The binder covered a surface of bacterial elongation factor P built mostly from β-strands, where aromatic side chains lay among polar and charged ones.

Target sequence: MLNFNEIKLGSIVKFNNEPYVVTFAQHLKMGRGGAILKTKLKNLINGNVLEYSLKGSDKMEEAELKKIKASFLYKEKENYFFMDENNFEQFFLNKNILGDKIKFLKEGIITNILNFEKKPVAIELPPKIELKVISAPPGIKGDTAQGGTKAVTVETGAIINAPLFINNNDIIRVNTETGEYVERV

Starting antibody Fv: VH: QVQLVQSGAEVKKPGASVKVSCKGSGYPIKYDTLHWVRQAPGQRLEWIGEIFIYVLDKKYNQKFKGRVTLTVDISASTAYMELSSLRSEDTAVYYCARRLRGLGGPYYEIWGQGTLVTVSS VL: DVVMTQSPLSLPVTPGEPASISCRSSQSLLDSDGDNLLNWYLQKPGQSPQLLIYGASIRFSGVPDRFSGSGSGTDFTLKISRVEAEDVGVYYCMQTLEYPYTFGQGTKVEIK

Predicted starting complex, target first:
């Protein structure tokens, strides 16, 4: 349990049975000696932000969050196999835990497996990754496309909107949080 | 599809050796931990040993006292269990199994089909 | 070695009725992380064993909801809420706390 004075920016707390990080914390004095801690909590699973205020006697449960550093190995059906980088033990996660992040999983990529109360709840990808383009349609000259982009297929099978100058076999850097093209490497 | 396919049944005389193969397909065997287990007629399953391929670590049931050797040929995607100085009580079905470690601990995800080894004079 | 003891060793059942299999270990299977390192396997006639439950209570992917595991420490139970004809075979518990891994004697479940 975290006391009122122990809850700080960056604290990991359990709220509504889910893990949150404190992204804002402000102590407010109330008249007649009352104290309020105003916080913003970001859900580590879905990214939603909520506001929550505590009185001086309130406590928050500390979340038991463990990150396991793991490399992605391969996929079989809906199961994605990883190796724990500390002990080299192999395990898998089902597609349901990974969601749309599967489009960035290429062999050897290093991820963090977020475990809340000894259950995997999410993965944490590198902020940017490099992916080889395996199929790119021709860029059309004189196309009116304001912000002209085209759909390219990368080595993971994912579709990324990229500038018209991107060709087959180019390596592109992609933002894993937004899914957007960043640059050609 | 991930599979473990074992070599066929063997008949051996006491004092001989047997080498059972276990071929992995549909995935890279180099990351695997493979276990070997046997089942003698009318007896419970019995653990023989483990080969942790990625780190080349091996563990053996001391009951076999150095009669067991576990090896792997990564290029052939095949693991081997060799049992020497065979006795009639070594008659059993021998299994290979793929061991994973989930958050609740280790388990055998898939098993080979088994290899009957019969030791008779 | 950790000794695993199952009961009953033979369990005739009527389809549609519940079944329960007990497994006891000679020492606690609770590891330092608080996990109970016990697995349940089914060996159907003419087949290799297949995983049902690991970690005493975690149902393996694709295993029907009628199978459940419970227990902690030294006493564990596998339950089948409604036995089906395809559930016949020999059920084994196995501990993974210590090498060598050790199995129970097996419980033969068959239709009476």
């Amino acid at each position: 349990m975290l006391n009122f004075n122990e809850i700080k920016l960056g604290s990991i707390v359990k709220f509504n049975n889910e893990p949150y990080v404190v992204t804002f914390a402000q102590h407010l004095k109330m008249g007649r000696g009352g104290a309020i801690l105003k916080t913003k909590l970001k859900n580590l699973i879905n990214g939603n932000v909520l506001e929550y205020s505590l009185k001086g006697s309130d406590k928050m449960e500390e979340a038991e969050l463990k990150k396991i550093k793991a490399s992605f190995l391969y996929k079989e059906k809906e199961n994605y196999f990883f190796m724990d980088e500390n002990n080299f033990e192999q395990f898998f996660l089902n597609k349901n835990i990974l969601g749309d992040k599967i489009k960035f999983l290429k062999e050897g990529i290093i991820t963090n497996i977020l475990n809340f109360e000894k259950k995997p709840v999410a993965i944490e990808l590198p902020p940017k990754i490099e992916l080889k383009v395996i199929s790119a349609p021709p860029g059309i000259k004189g196309d009116t496309a304001q912000g002209g982009t085209k759909a390219v297929t990368v080595e993971t099978g994912a579709i990324i909107n990229a500038p018209l100058f991107i060709n087959n076999n180019d390596i592109i850097r992609v933002n894993t949080e937004t899914g957007e093209y960043v640059e050609r490497v | 599809q991930v599979q473990l396919v074992q070599s066929g049944a063997e008949v051996k005389k006491p004092g001989a050796s047997v080498k059972v193969s276990c071929k992995g397909s549909g995935y890279p065997i180099k990351y695997d931990t493979l276990h070997w287990v046997r089942q003698a007629p009318g007896q419970r399953l019995e653990w023989i040993g483990e080969i942790f391929i990625y780190v080349l670590d091996k563990k053996y049931n001391q009951k076999f006292k150095g009669r067991v050797t576990l090896t792997v040929d990564i290029s052939a995607s095949t693991a081997y269990m060799e049992l020497s100085s065979l006795r009639s009580e070594d008659t059993a079905v021998y299994y290979c199994a793929r061991r994973l470690r989930g958050l609740g601990g280790p388990y055998y995800e898939i098993w080979g089909q088994g290899t009957l080894v019969t030791v008779s004079s | 070695d950790v000794v695993m003891t199952q009961s009953p060793l033979s369990l005739p059942v009527t389809p549609g009725e519940p079944a329960s299999i007990s497994c006891r270990s000679s020492q606690s299977l609770l590891d330092s992380d608080g996990d109970n390192l016990l697995n349940w396997y089914l060996q159907k006639p003419g087949q290799s064993p297949q995983l049902l439950i690991y970690g005493a209570s975690i149902r393996f992917s694709g295993v029907p909801d009628r199978f459940s595991g419970s227990g902690s420490g030294t006493d564990f139970t596998l339950k089948i809420s409604r036995v089906e004809a395809e559930d016949v075979g020999v059920y084994y518990c196995m501990q993974t706390l210590e090498y060598p891994y050790t199995f129970g004697q097996g419980t033969k479940v068959e239709i009476k």

All structures and outcomes here were computed, so they remain plausible predictions that no measurement has checked. Numbering is sequential along each chain. Binder residues are marked VH or VL, and unmarked residues belong to the target. Each trial was compared with the parent sequence, the best design at that point.

In trial 1, VH D32L was predicted to make the antibody bind far less avidly. The CDR-H1 aspartate had hydrogen-bonded to target Q90, whereas the leucine variant found no reliable binding position. Leucine cannot form that side-chain bond and probably left the glutamine facing an unsuitable, greasy neighbour.

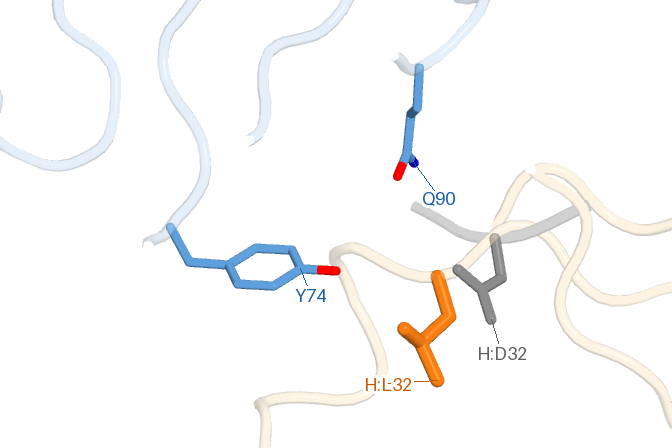
VH D32L beside target Y74 and Q90, with the old side chain gray, the new one orange and target residues blue. These views use one predicted model apiece and draw its polar contacts as dashes; the text goes by what most predictions agree on, which may be fewer bonds.

In trial 2, VH Y107V made for a worse predicted binder. This CDR-H3 tyrosine had only grazed target F92, yet with valine the complex became uncertain. So faint a contact did not explain the loss, though the ring may have supported the loop's shape.

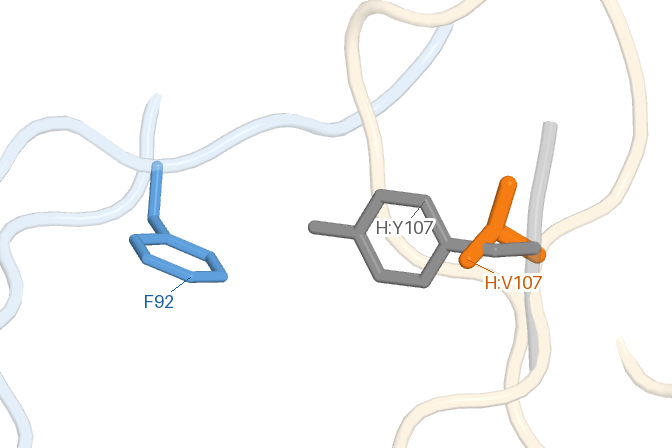
VH Y107V, overlaid on the parent's pose, near target F92.

In trial 3, VH V55I was expected to lower affinity sharply. The CDR-H2 valine had rested against target F88, and the variant could not be placed with confidence. Isoleucine is similarly hydrophobic and only a methylene larger, so any difficulty in fitting it may have depended on the surrounding residues.

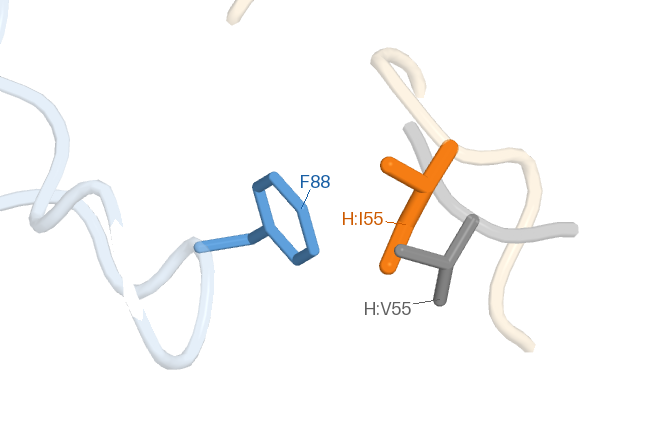
VH V55I next to target F88.

With VL D33E and VL Y101F in trial 4, the modelled antibody bound more avidly. In CDR-L1, glutamate preserved the aspartate's backbone hydrogen bond with target K118. In CDR-L3, neither aromatic residue made lasting contact with the target. Elsewhere, VH E109 came to lie against target F81. The benefit may have been indirect and could not be assigned to either substitution. Both entered the parent sequence.

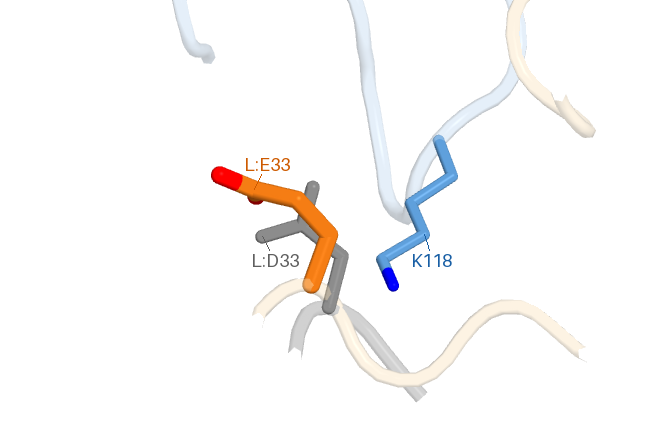
VL D33E next to target K118.

In trial 5, VH G102E with VH Y107K made for a much poorer binder in the prediction. Within CDR-H3, the glycine had made no persistent contact and the tyrosine had brushed target F92. The variant had no dependable bound arrangement, and this trial could not separate the effects of the new charges.

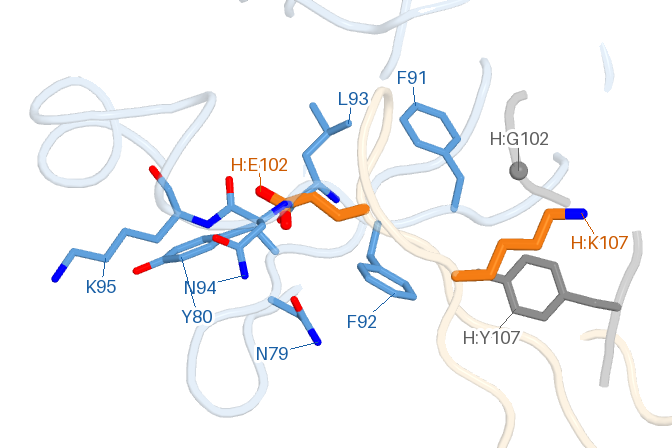
VH G102E and VH Y107K, overlaid on the parent's pose, with target N79, Y80, F91, F92, L93, N94 and K95.

In trial 6, VH Y31L greatly lowered the computed affinity. The CDR-H1 tyrosine had leaned on target L73, hydrogen-bonded to E107 and made a backbone hydrogen bond with Q90. No convincing complex emerged with leucine, which lacks both the flat ring and the hydroxyl that seemed to suit this partly polar patch.

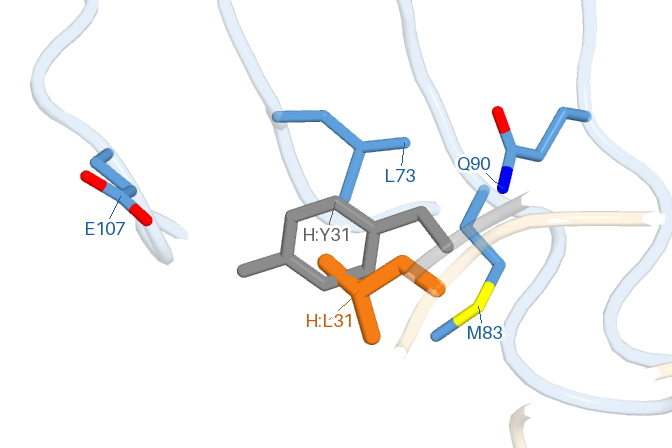
VH Y31L among target L73, M83, Q90 and E107.

With VH F52L in trial 7, predicted binding became far weaker. The CDR-H2 phenylalanine had covered target F88 and E89, but leucine reached only F88. VH E109 also parted from target F81, and VL F60 from target F92, suggesting that the smaller side chain unsettled the wider interface.

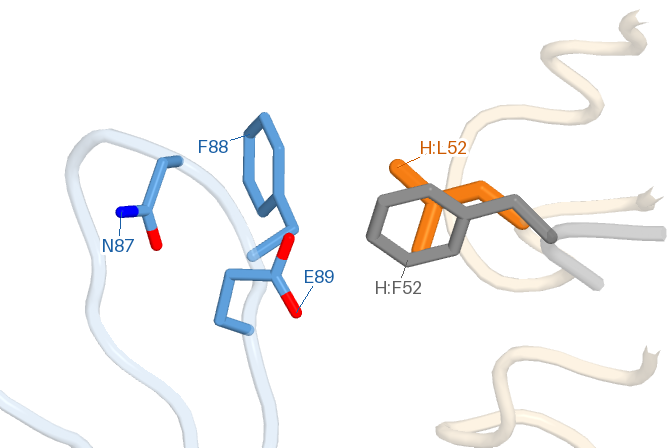
VH F52L beside target N87, F88 and E89.

In trial 8, VH Y107K alone made for a far worse modelled binder. The tyrosine's light touch on target F92 gave way to an unresolved binding mode. Lysine was thus sufficient for a loss like that in trial 5. Since valine had also fared poorly, the position appeared to favor its aromatic side chain.

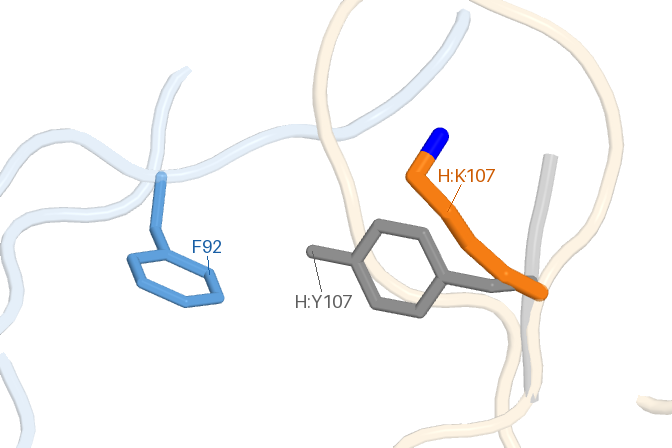
VH Y107K, overlaid on the parent's pose, near target F92.

In trial 9, VH T33N, VH V55I and VH G102E together raised the expected affinity. The CDR-H1 asparagine skimmed target E89 as threonine had, isoleucine retained the contact with F88, and glutamate just reached F91 and F92. VH Y31 gained packing against target Q90, VH L103 exchanged target K119 for I68, and VH R98 lost its hydrogen bond to target Q90.

VH V55I had been very damaging alone, so its effect evidently depended on sequence context. No single substitution could be credited, and all three were carried forward.

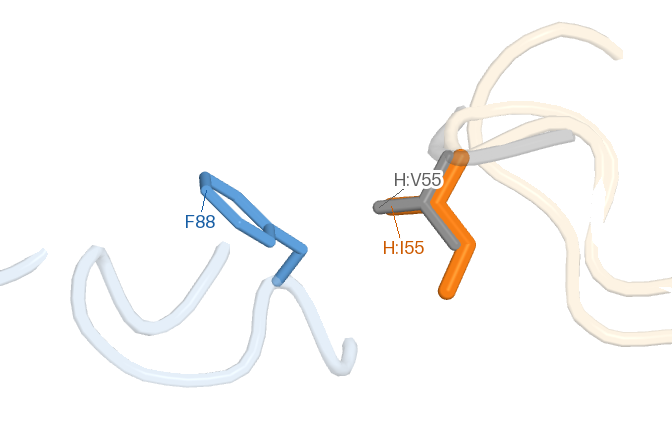
VH V55I beside target F88.

With VH E109F in trial 10, the antibody was predicted to bind more tightly. The CDR-H3 glutamate had lain against target F81, whereas phenylalanine held no stable contact. However, VH R101 gained a backbone-to-backbone hydrogen bond with target F92, VH E102 settled against that same residue, and VH L103 met target F91. Packing was lost between VH Y31 and target Q90, and between VH L100 and target Q90 and F92.

The phenylalanine probably acted indirectly, helping the loop align with the target strand. It joined the parent sequence.

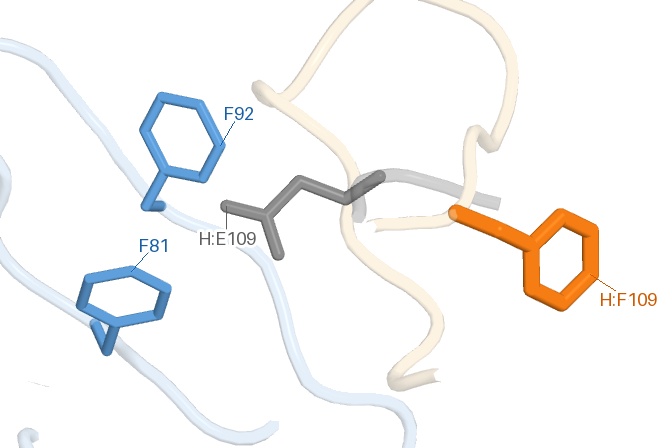
VH E109F with target F81 and F92.

In trial 11, VH F52N, VH G105R and VL E33D made for an essentially unchanged binder in silico. Asparagine replaced the ring's packing with a hydrogen bond to the backbone of target F88. The CDR-H3 arginine, like glycine, found no regular partner. The VL aspartate kept a salt bridge that the parent made with target K118, and packed against that lysine, but lacked the backbone hydrogen bond.

Elsewhere, VH K30 formed a salt bridge with target E107 and VH Y31 met target Y74, while VH Y107 lost the hydrogen bond it had by then acquired with target E89. Gains and losses may have cancelled, and the parent sequence was retained.

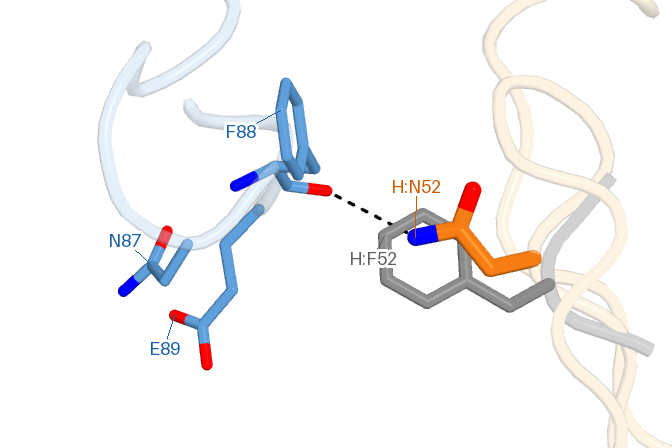
VH F52N beside target N87, F88 and E89.

In trial 12, VH F52Y with VH R98Y steeply reduced the predicted affinity. VH Y52 still lay on target F88 but no longer on E89. In CDR-H3, the arginine's hydrogen bond to target Y74 was replaced by one from tyrosine to Q90. Target E107 gained a salt bridge with VH K30 and packing from VH Y31, apparently without compensating. Either substitution could have caused the decline.

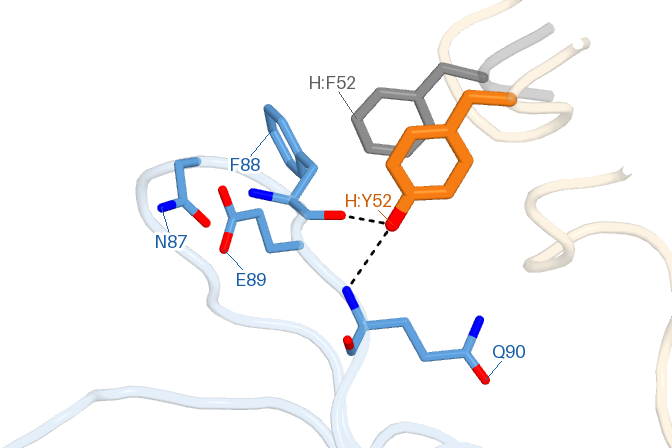
VH F52Y beside target N87, F88, E89 and Q90.

With VH I55T and VH E102P in trial 13, the antibody was expected to bind less avidly. Their respective contacts with target F88 and F92 survived, and VH Y108 also settled on F92, but the hydrogen bond from VH Y107 to target E89 disappeared. Polar threonine may have suited the F88 ring less well, or proline may have constrained CDR-H3 unfavorably.

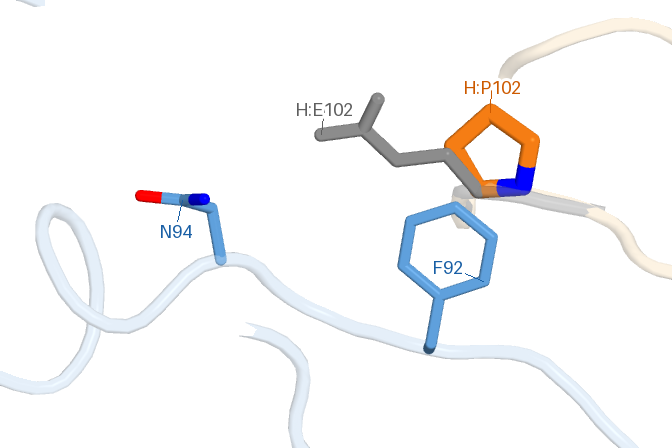
VH E102P near target F92 and N94.

In trial 14, VH Y31F with VH Y108V made for a weaker computed binder. Phenylalanine kept the packing on target L73 and the backbone bond with Q90, and added contact with M83. Lacking a hydroxyl, it lost the bond to target E107. In CDR-H3, valine gave up the tyrosine's glancing contact with target F92. The missing hydroxyl was a plausible cause, but was not tested alone.

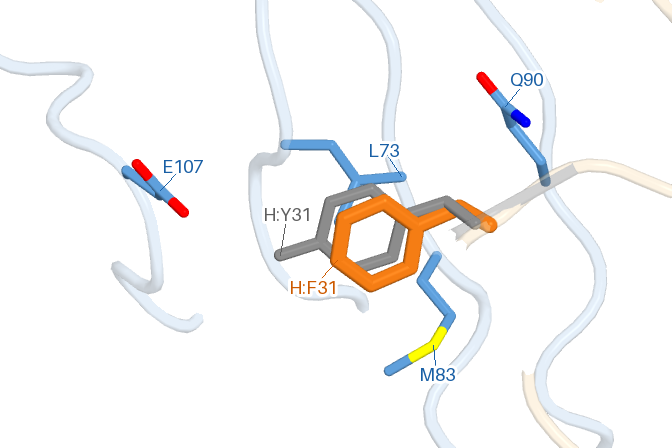
VH Y31F among target L73, M83, Q90 and E107.

In trial 15, VH I55P with VH L100R lowered affinity in silico. Proline stayed against target F88, and the CDR-H3 arginine formed a salt bridge with E76 where leucine had merely brushed F81. VH K30 also paired with target E107. However, VH D32 lost its bond to target Q90, and VH F52 lifted off target F88 and E89. These losses probably outweighed the new charge pairs.

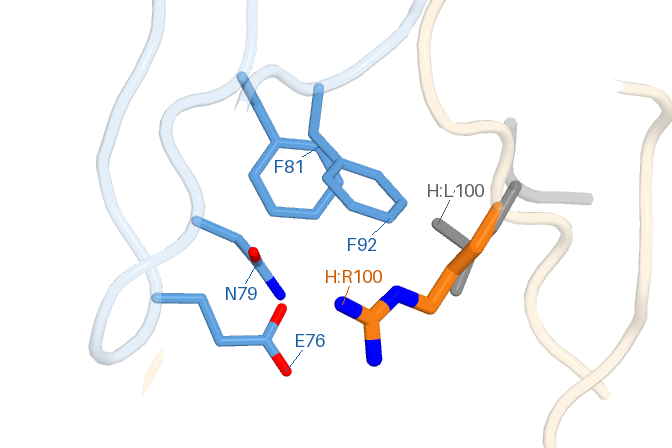
VH L100R with target E76, N79, F81 and F92.

The best design overall came from trial 10 and was predicted to be a far better binder than the starting antibody. It carried VH T33N, VH V55I, VH G102E, VH E109F, VL D33E and VL Y101F.

Final sequence: VH: QVQLVQSGAEVKKPGASVKVSCKGSGYPIKYDNLHWVRQAPGQRLEWIGEIFIYILDKKYNQKFKGRVTLTVDISASTAYMELSSLRSEDTAVYYCARRLRELGGPYYFIWGQGTLVTVSS VL: DVVMTQSPLSLPVTPGEPASISCRSSQSLLDSEGDNLLNWYLQKPGQSPQLLIYGASIRFSGVPDRFSGSGSGTDFTLKISRVEAEDVGVYYCMQTLEYPFTFGQGTKVEIK

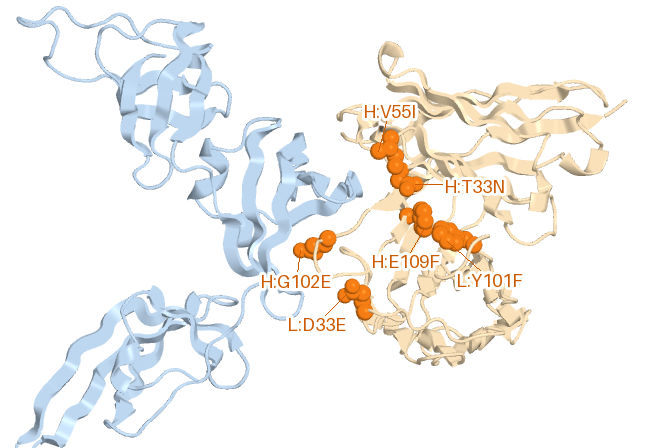
The whole final complex, with the target pale blue, the binder pale orange and side chains that differ from the start as orange spheres.

The predictions favored a binder that covered the target's aromatic residues while satisfying the polar groups between them. In CDR-H1, that meant tyrosine at VH 31 for target L73 and E107, and aspartate at VH 32 for target Q90. In CDR-H2, it meant hydrophobic cover for target F88 from VH F52, VH Y54 and, depending on context, valine or isoleucine at VH 55. Asparagine at VH 52 was tolerated alongside other substitutions.

The favored CDR-H3 paired the backbones of VH R101 and VH L103 with target F92, laid VH E102 against it, and set the leucine among target I68, F91, L93, I113 and P120. Phenylalanine at VH 109 seemed to support this arrangement indirectly. Polar contacts completed the site: VH R98 with target Y74, VH R99 and VH Y107 with target E89, and an acidic residue at VL 33 with target K118.

The predictions argued against leucine at VH 31, 32 or 52, against valine or lysine at VH 107, and against adding salt bridges at the expense of established contacts with target F88, E89 and Q90.